# Designing a nanobody against a Bacteroidales nucleotidyltransferase domain

The target is a nucleotidyltransferase domain from Bacteroidales: MNRKELVKRLKYMIKSVAPNSQTILYGSEARGEAKQNSDIDILILVDKDTVSPMEEDVITAPIYDLEIETGTIISPIVMTRKAWEAAKRKTVFYYNVMKDGVLL

The starting nanobody, numbered sequentially along its chain, is: ELQLVESGGGLVQAGGSLTVSCAASGRYGTIEMMGWSRQAPGKERELVAGIESDGITHYADSVKGRFTISRDNAKNTLYLQMNSLKPEDTAMYYCALLVEREIDDDVAELDVYWGQGTQVTVSG

Modelled complex:
Amino acid sequence: MNRKELVKRLKYMIKSVAPNSQTILYGSEARGEAKQNSDIDILILVDKDTVSPMEEDVITAPIYDLEIETGTIISPIVMTRKAWEAAKRKTVFYYNVMKDGVLL
Amino acid sequence: ELQLVESGGGLVQAGGSLTVSCAASGRYGTIEMMGWSRQAPGKERELVAGIESDGITHYADSVKGRFTISRDNAKNTLYLQMNSLKPEDTAMYYCALLVEREIDDDVAELDVYWGQGTQVTVSG
């Protein structure tokens, strides 16, 4: 399964358990030899005021099933859009990206 | 296709000043953040300064008070004014843009685009 097809499957899976969510892909490495086999880092933004650990598990459990099926490591981060829009969280995230060229 | 071109690097004496710039051209999505990183030989790359799309600026402690990041949105150009330069500021300086592009209604991609770098050398 190529990366684009995997992302499409991730989108549909995430939308089924978290409607109105937004999925943001972020690469962990520069373009190069490992691009097709590299981990997939995703940030899942949900339209809620808060997300409990149980709610987070509902979203991530099918993603882990997809990891097993495809052999591709998928690293999800779930947060609310309000938390993402908060300058502190956004700032720390952007700092890490600009320091190393790696999205974390 | 997005291109980033740094310029303004060079040799300067300690205590001097230098401005480096980064011109962005081509097609790109939404800029979330722009910034400058530097790497000295044998050292890890470090973030020097960043500016978010809403204008919030960030600086490494080692340059705070000496360096100023700014942008000119009309020219798509990022600047780093470096004052009171020290020999430890010697490094290759890289411009970077964090860009968000929509792939689908509910899927976006965050990509980092880097320039080729411009050398800053502080002597004395």

All structures and outcomes here are computed rather than measured, with each effect drawn from a comparison of predicted interfaces.

## Round 1

Problem: In the binder's CDR3, Glu109 rests against target Leu25, while Val112 grazes target Val97 and Leu103. What follows from changing Glu109 to Met and Val112 to Met?

Solution: The modelled interaction gets weaker, and the starting design remains the incumbent. The variant cannot be placed reliably on the target, so no contacts show which substitution is responsible.

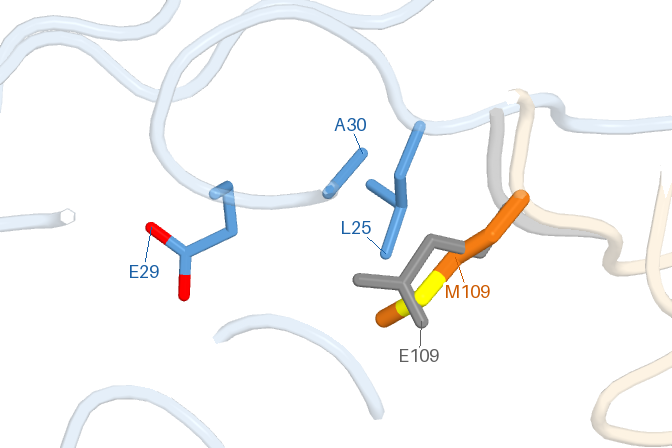
Glu109 to Met, with the old side chain in gray, the new one in orange, and target Leu25, Glu29 and Ala30 in blue. Here and below, any dashes link polar atoms that lie close in one sampled model; the text goes by what most predictions agree on, which may be fewer bonds.

## Round 2

Problem: CDR3 Glu100 brushes target Gln22. Binder Asp106 lies against target Lys15, forms a salt bridge with it, and shares a backbone hydrogen bond with target Thr23. How does Glu100 to Ser with Asp106 to Gly fare?

Solution: Predicted affinity decreases, and no dependable pose emerges. Glycine cannot form the salt bridge and may loosen the loop, though the serine could also contribute.

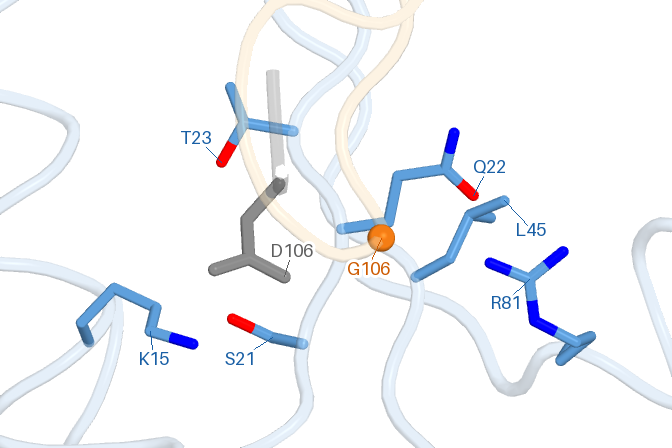
Asp106 to Gly, overlaid on the earlier pose beside target Lys15, Gln22 and Thr23.

## Round 3

Problem: His58 in CDR2 leans on target Tyr95. What does His58 to Leu do?

Solution: The substitution is predicted to be harmful in this design and is dropped. The binder's placement is uncertain, leaving the loss unexplained.

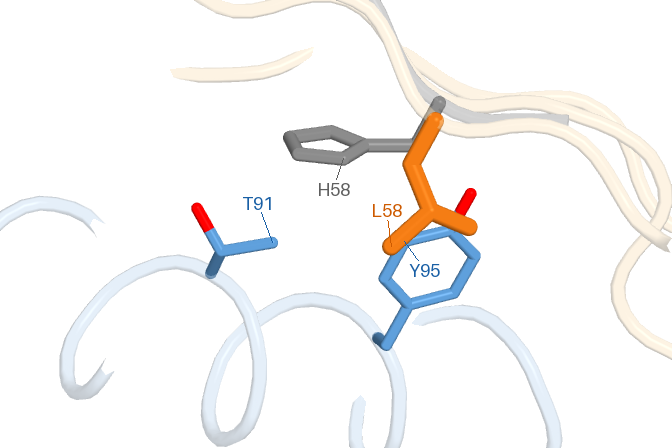
His58 to Leu, overlaid on the earlier pose near target Thr91 and Tyr95.

## Round 4

Problem: Asp111 in CDR3 only just reaches target Arg31. What is the effect of Asp111 to Thr?

Solution: Predicted affinity increases greatly, and this variant becomes the incumbent. Threonine lightly touches target Ala30 and Arg31. Elsewhere, binder Asp106 and Trp114 lose their packing against target Lys15 and Gly101, respectively. These contacts do not explain the gain. One possibility is that a β-branched residue favors an extended backbone beside the stretch of CDR3 that pairs with the target's strand.

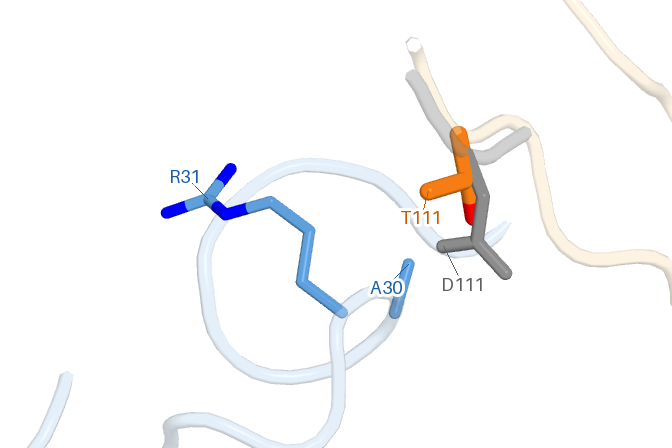
Asp111 to Thr beside target Ala30 and Arg31.

## Round 5

Problem: In the incumbent, CDR1 Glu32 forms a salt bridge with target Lys88, and CDR2 His58 now sits against target Tyr94. What happens with Glu32 to Met plus His58 to Leu?

Solution: The modelled interaction gets stronger, and both substitutions join Thr111 in the incumbent. Met32 meets target Tyr94, while Leu58 nestles against target Thr91, Val92 and Tyr95. Binder Leu98 and Val112 also gain contact with target Met98.

Broader nonpolar coverage of this helical surface plausibly outweighs the lost salt bridge. However, His58 to Leu alone is unfavorable in round 3, so its effect may depend on context, and neither substitution can take sole credit.

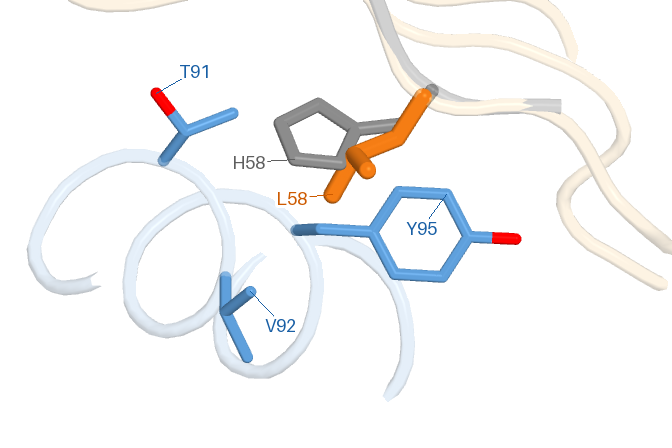
His58 to Leu near target Thr91, Val92 and Tyr95, with the old binder overlaid on the new pose.

## Round 6

Problem: CDR1 Met33 fits against target Tyr94, Tyr95 and Met98. How does the design respond to Met33 to Asp?

Solution: Predicted affinity decreases sharply, and the incumbent stays. No reliable pose is found. Aspartate probably puts a charge, costly to strip of water, where a nonpolar chain suits the target's rings and methionine.

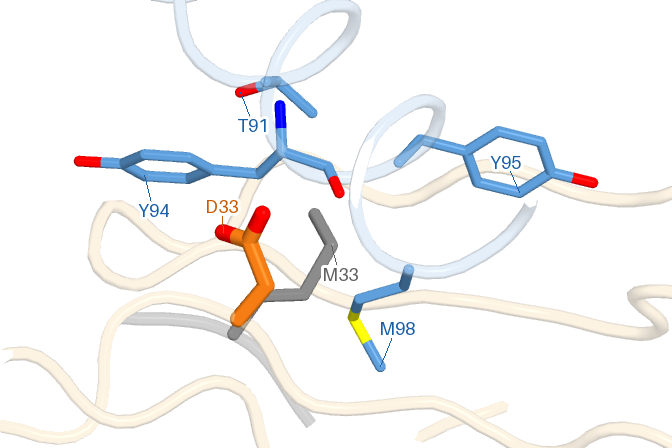
Met33 to Asp, overlaid on the earlier pose among target Tyr94, Tyr95 and Met98.

## Round 7

Problem: CDR2 Tyr59 skims target Tyr95, while CDR3 Asp106 pairs with the charge of target Lys15 and the backbone of target Thr23. What comes of Tyr59 to Arg with Asp106 to Ile?

Solution: The pair is predicted to be very harmful and is set aside. The binder shifts, Arg59 finds no consistent partner, and Ile106 lies against target Lys11. Losing both polar links at position 106 is a plausible cause, although the substitutions are not separated here.

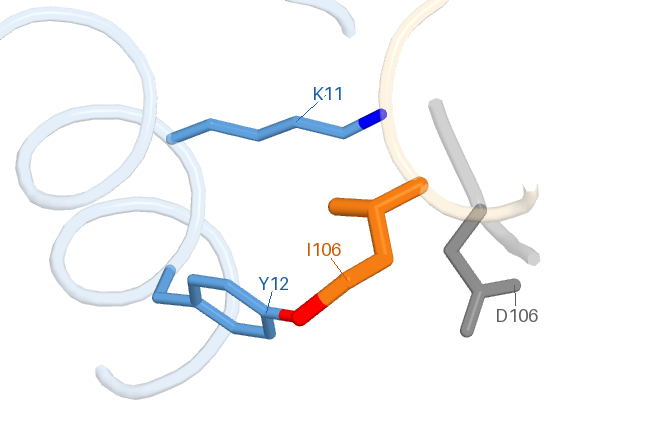
Asp106 to Ile near target Lys11 and Tyr12, with the old binder overlaid on the new pose.

## Round 8

Problem: CDR1 Met33 contacts target Tyr94, Tyr95 and Met98, and CDR3 Val107 rests on target Lys11. What about Met33 to Ala together with Val107 to Leu?

Solution: The modelled interaction gets much weaker, so neither is kept. Ala33 reaches only target Tyr94, Leu107 moves to target Thr23, and binder Asp106 regains packing against target Lys15. Alanine likely leaves the nonpolar patch underfilled, though the leucine may share the blame.

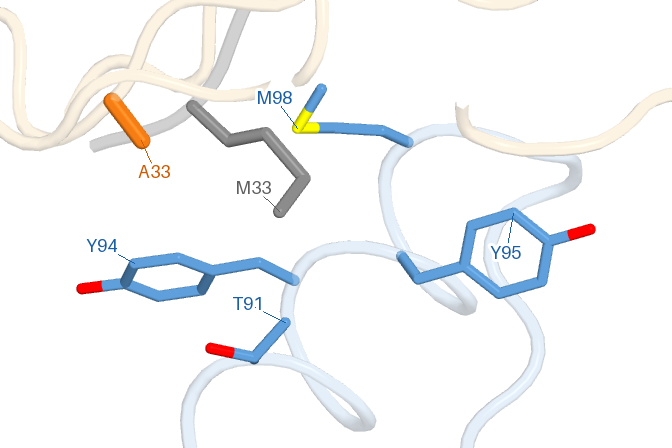
Met33 to Ala with target Tyr94, Tyr95 and Met98.

## Round 9

Problem: CDR1 Gly35 lies just within reach of target Met98, and CDR2 Leu58 covers target Thr91, Val92 and Tyr95. How do Gly35 to Lys and Leu58 to Tyr fare together?

Solution: Predicted affinity decreases steeply, and the incumbent holds. The variant has no trustworthy pose. Both substitutions add bulk, so crowding is possible, but this round alone cannot say where.

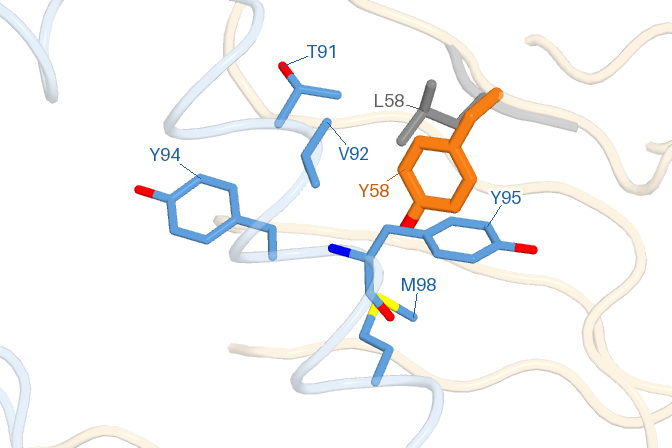
Leu58 to Tyr, overlaid on the earlier pose near target Thr91, Val92 and Tyr95.

## Round 10

Problem: CDR3 Asp106 makes a salt bridge to target Lys15 and a backbone hydrogen bond to target Thr23. What does Asp106 to Tyr do alone?

Solution: It is predicted to be strongly harmful, and aspartate stays. Tyrosine keeps the backbone bond and lies along target Lys15, but the salt bridge is gone. This suggests that packing cannot replace the negative charge, in agreement with rounds 2 and 7.

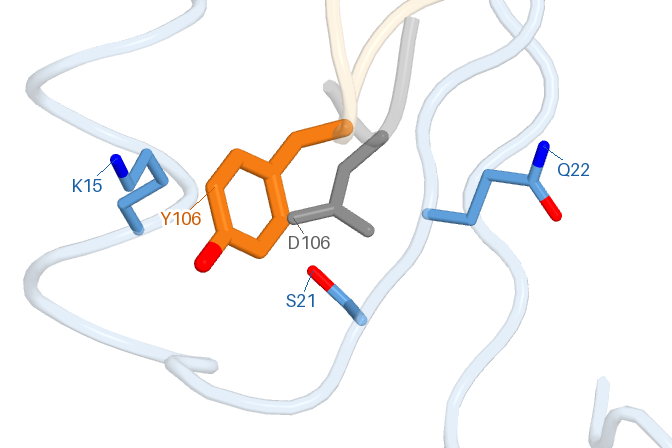
Asp106 to Tyr beside target Lys15, Ser21 and Gln22.

## Round 11

Problem: CDR2 Leu58 touches target Thr91, Val92 and Tyr95. What happens with Leu58 to Tyr by itself?

Solution: The change is predicted to be harmless but brings no clear gain, so leucine stays. Tyrosine packs only against target Tyr95, and contact between the rings may offset the narrower coverage. This points to Lys35 as the likely trouble in round 9.

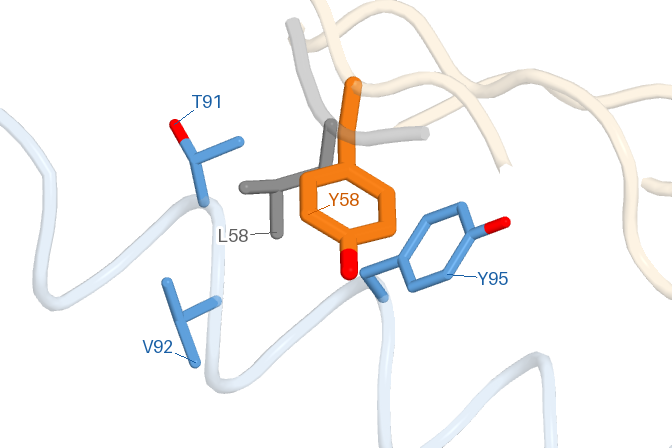
Leu58 to Tyr with target Thr91, Val92 and Tyr95.

## Round 12

Problem: The binder's Leu98, in CDR3, sits against the target's Tyr94 and Met98. What is the result of Leu98 to Phe?

Solution: The modelled interaction gets far weaker, and leucine is retained. With no reliable placement to inspect, one reasonable inference is that the larger, rigid ring does not fit this space despite being nonpolar.

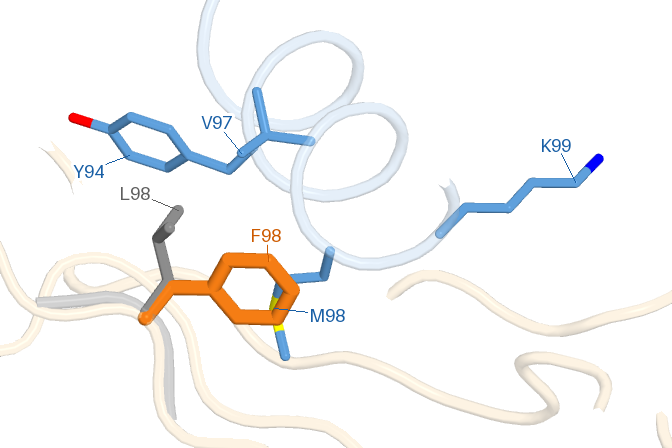
Leu98 to Phe, overlaid on the earlier pose near target Tyr94, Val97 and Met98.

## Round 13

Problem: CDR2 Ile56 contacts target Ala87 and Thr91. CDR3 Leu110 lies against target Ile24 and Tyr26 and shares a backbone hydrogen bond with target Leu25. What follows from Ile56 to Ser plus Leu110 to Phe?

Solution: Predicted affinity decreases greatly, and both are discarded. The pose is unresolved. Serine may give up nonpolar contact, phenylalanine may disturb the strand pairing, or both may matter.

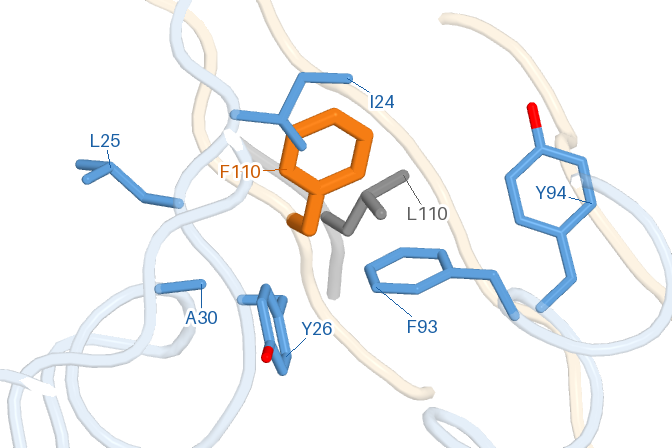
Leu110 to Phe, overlaid on the earlier pose by target Ile24, Leu25 and Tyr26.

## Round 14

Problem: In the incumbent, CDR3 Glu109 rests on target Ala30. How does Glu109 to Tyr compare?

Solution: The modelled interaction gets weaker, so glutamate remains. Tyrosine touches target Leu25 as well as Ala30, so the contacts do not account for the loss. Touching more of the target need not improve a prediction.

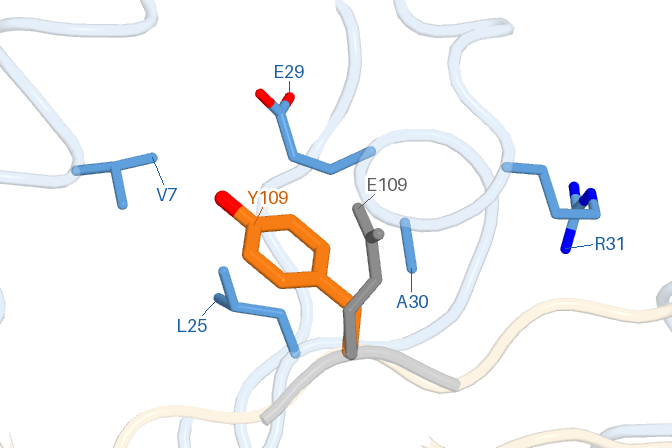
Glu109 to Tyr near target Leu25, Glu29 and Ala30.

## Round 15

Problem: CDR1 Gly35 makes only glancing contact with target Met98. What does Gly35 to Ile bring?

Solution: The substitution is predicted to be very harmful and is not kept. The binder finds no convincing pose. The room left by glycine may be needed for target Met98 or for neighboring binder side chains.

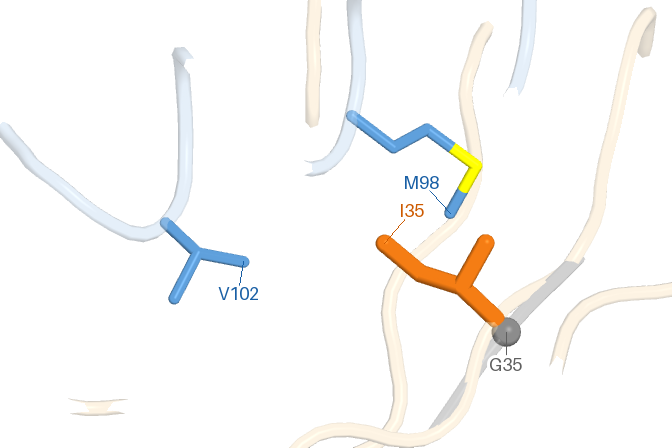
Gly35 to Ile, overlaid on the earlier pose near target Met98 and Val102.

## Round 16

Problem: At the same CDR1 position beside target Met98, how does Gly35 to Met fare?

Solution: Predicted affinity again decreases sharply, with no settled pose, and glycine stays. Flexible methionine suffers as branched isoleucine does, which suggests that bulk itself is the difficulty.

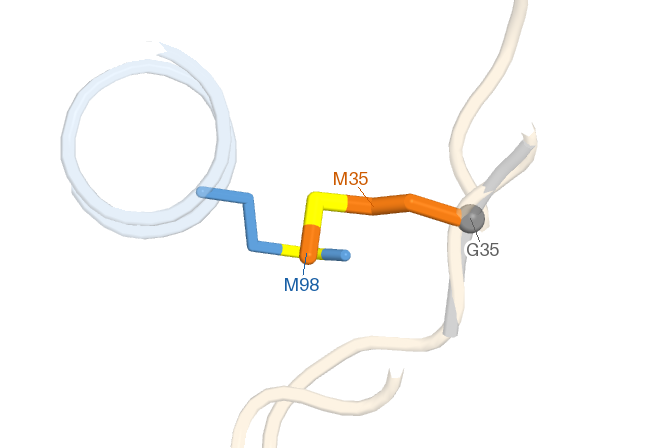
Gly35 to Met, overlaid on the earlier pose beside target Met98.

## What this target wants from a binder

The best design overall comes from round 5 and carries Glu32 to Met, His58 to Leu and Asp111 to Thr. Its modelled interaction is much stronger than that of the start, and its interface is predicted with moderate confidence.

Its sequence is: ELQLVESGGGLVQAGGSLTVSCAASGRYGTIMMMGWSRQAPGKERELVAGIESDGITLYADSVKGRFTISRDNAKNTLYLQMNSLKPEDTAMYYCALLVEREIDDDVAELTVYWGQGTQVTVSG

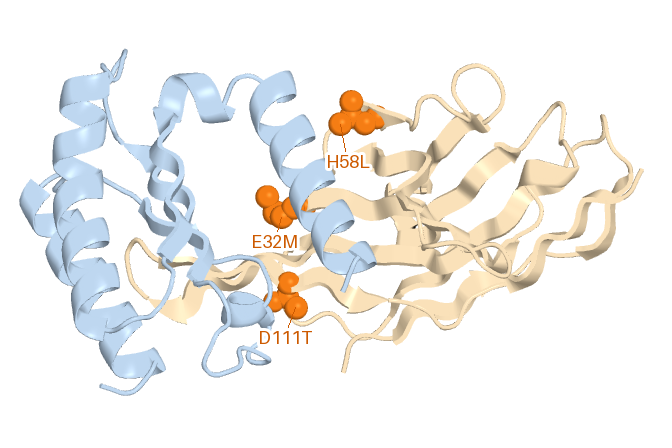
The final complex, with the target pale blue, the binder pale orange, and side chains that differ from the start as orange spheres.

The predictions favor nonpolar coverage of the target's helical surface around Tyr94, Tyr95 and Met98, supplied by binder Met32, Met33, Leu47, Leu58 and Leu98. Size appears to matter: binder position 33 suits a long nonpolar chain, 98 prefers leucine to phenylalanine, and 35 does best as glycine, while 58 accepts leucine or tyrosine.

Along the target's strand, the favored design pairs the backbone of binder Asp106, Ala108 and Leu110 with target Thr23 and Leu25. Binder Asp104 and Asp106 offer negative charges to target Lys11 and Lys15, and threonine is strongly preferred to aspartate at binder position 111.

In the binder, the predictions argue against a charge at 33, bulky side chains at 35, aromatic replacements at 98 or 109, and loss of the acid at 106.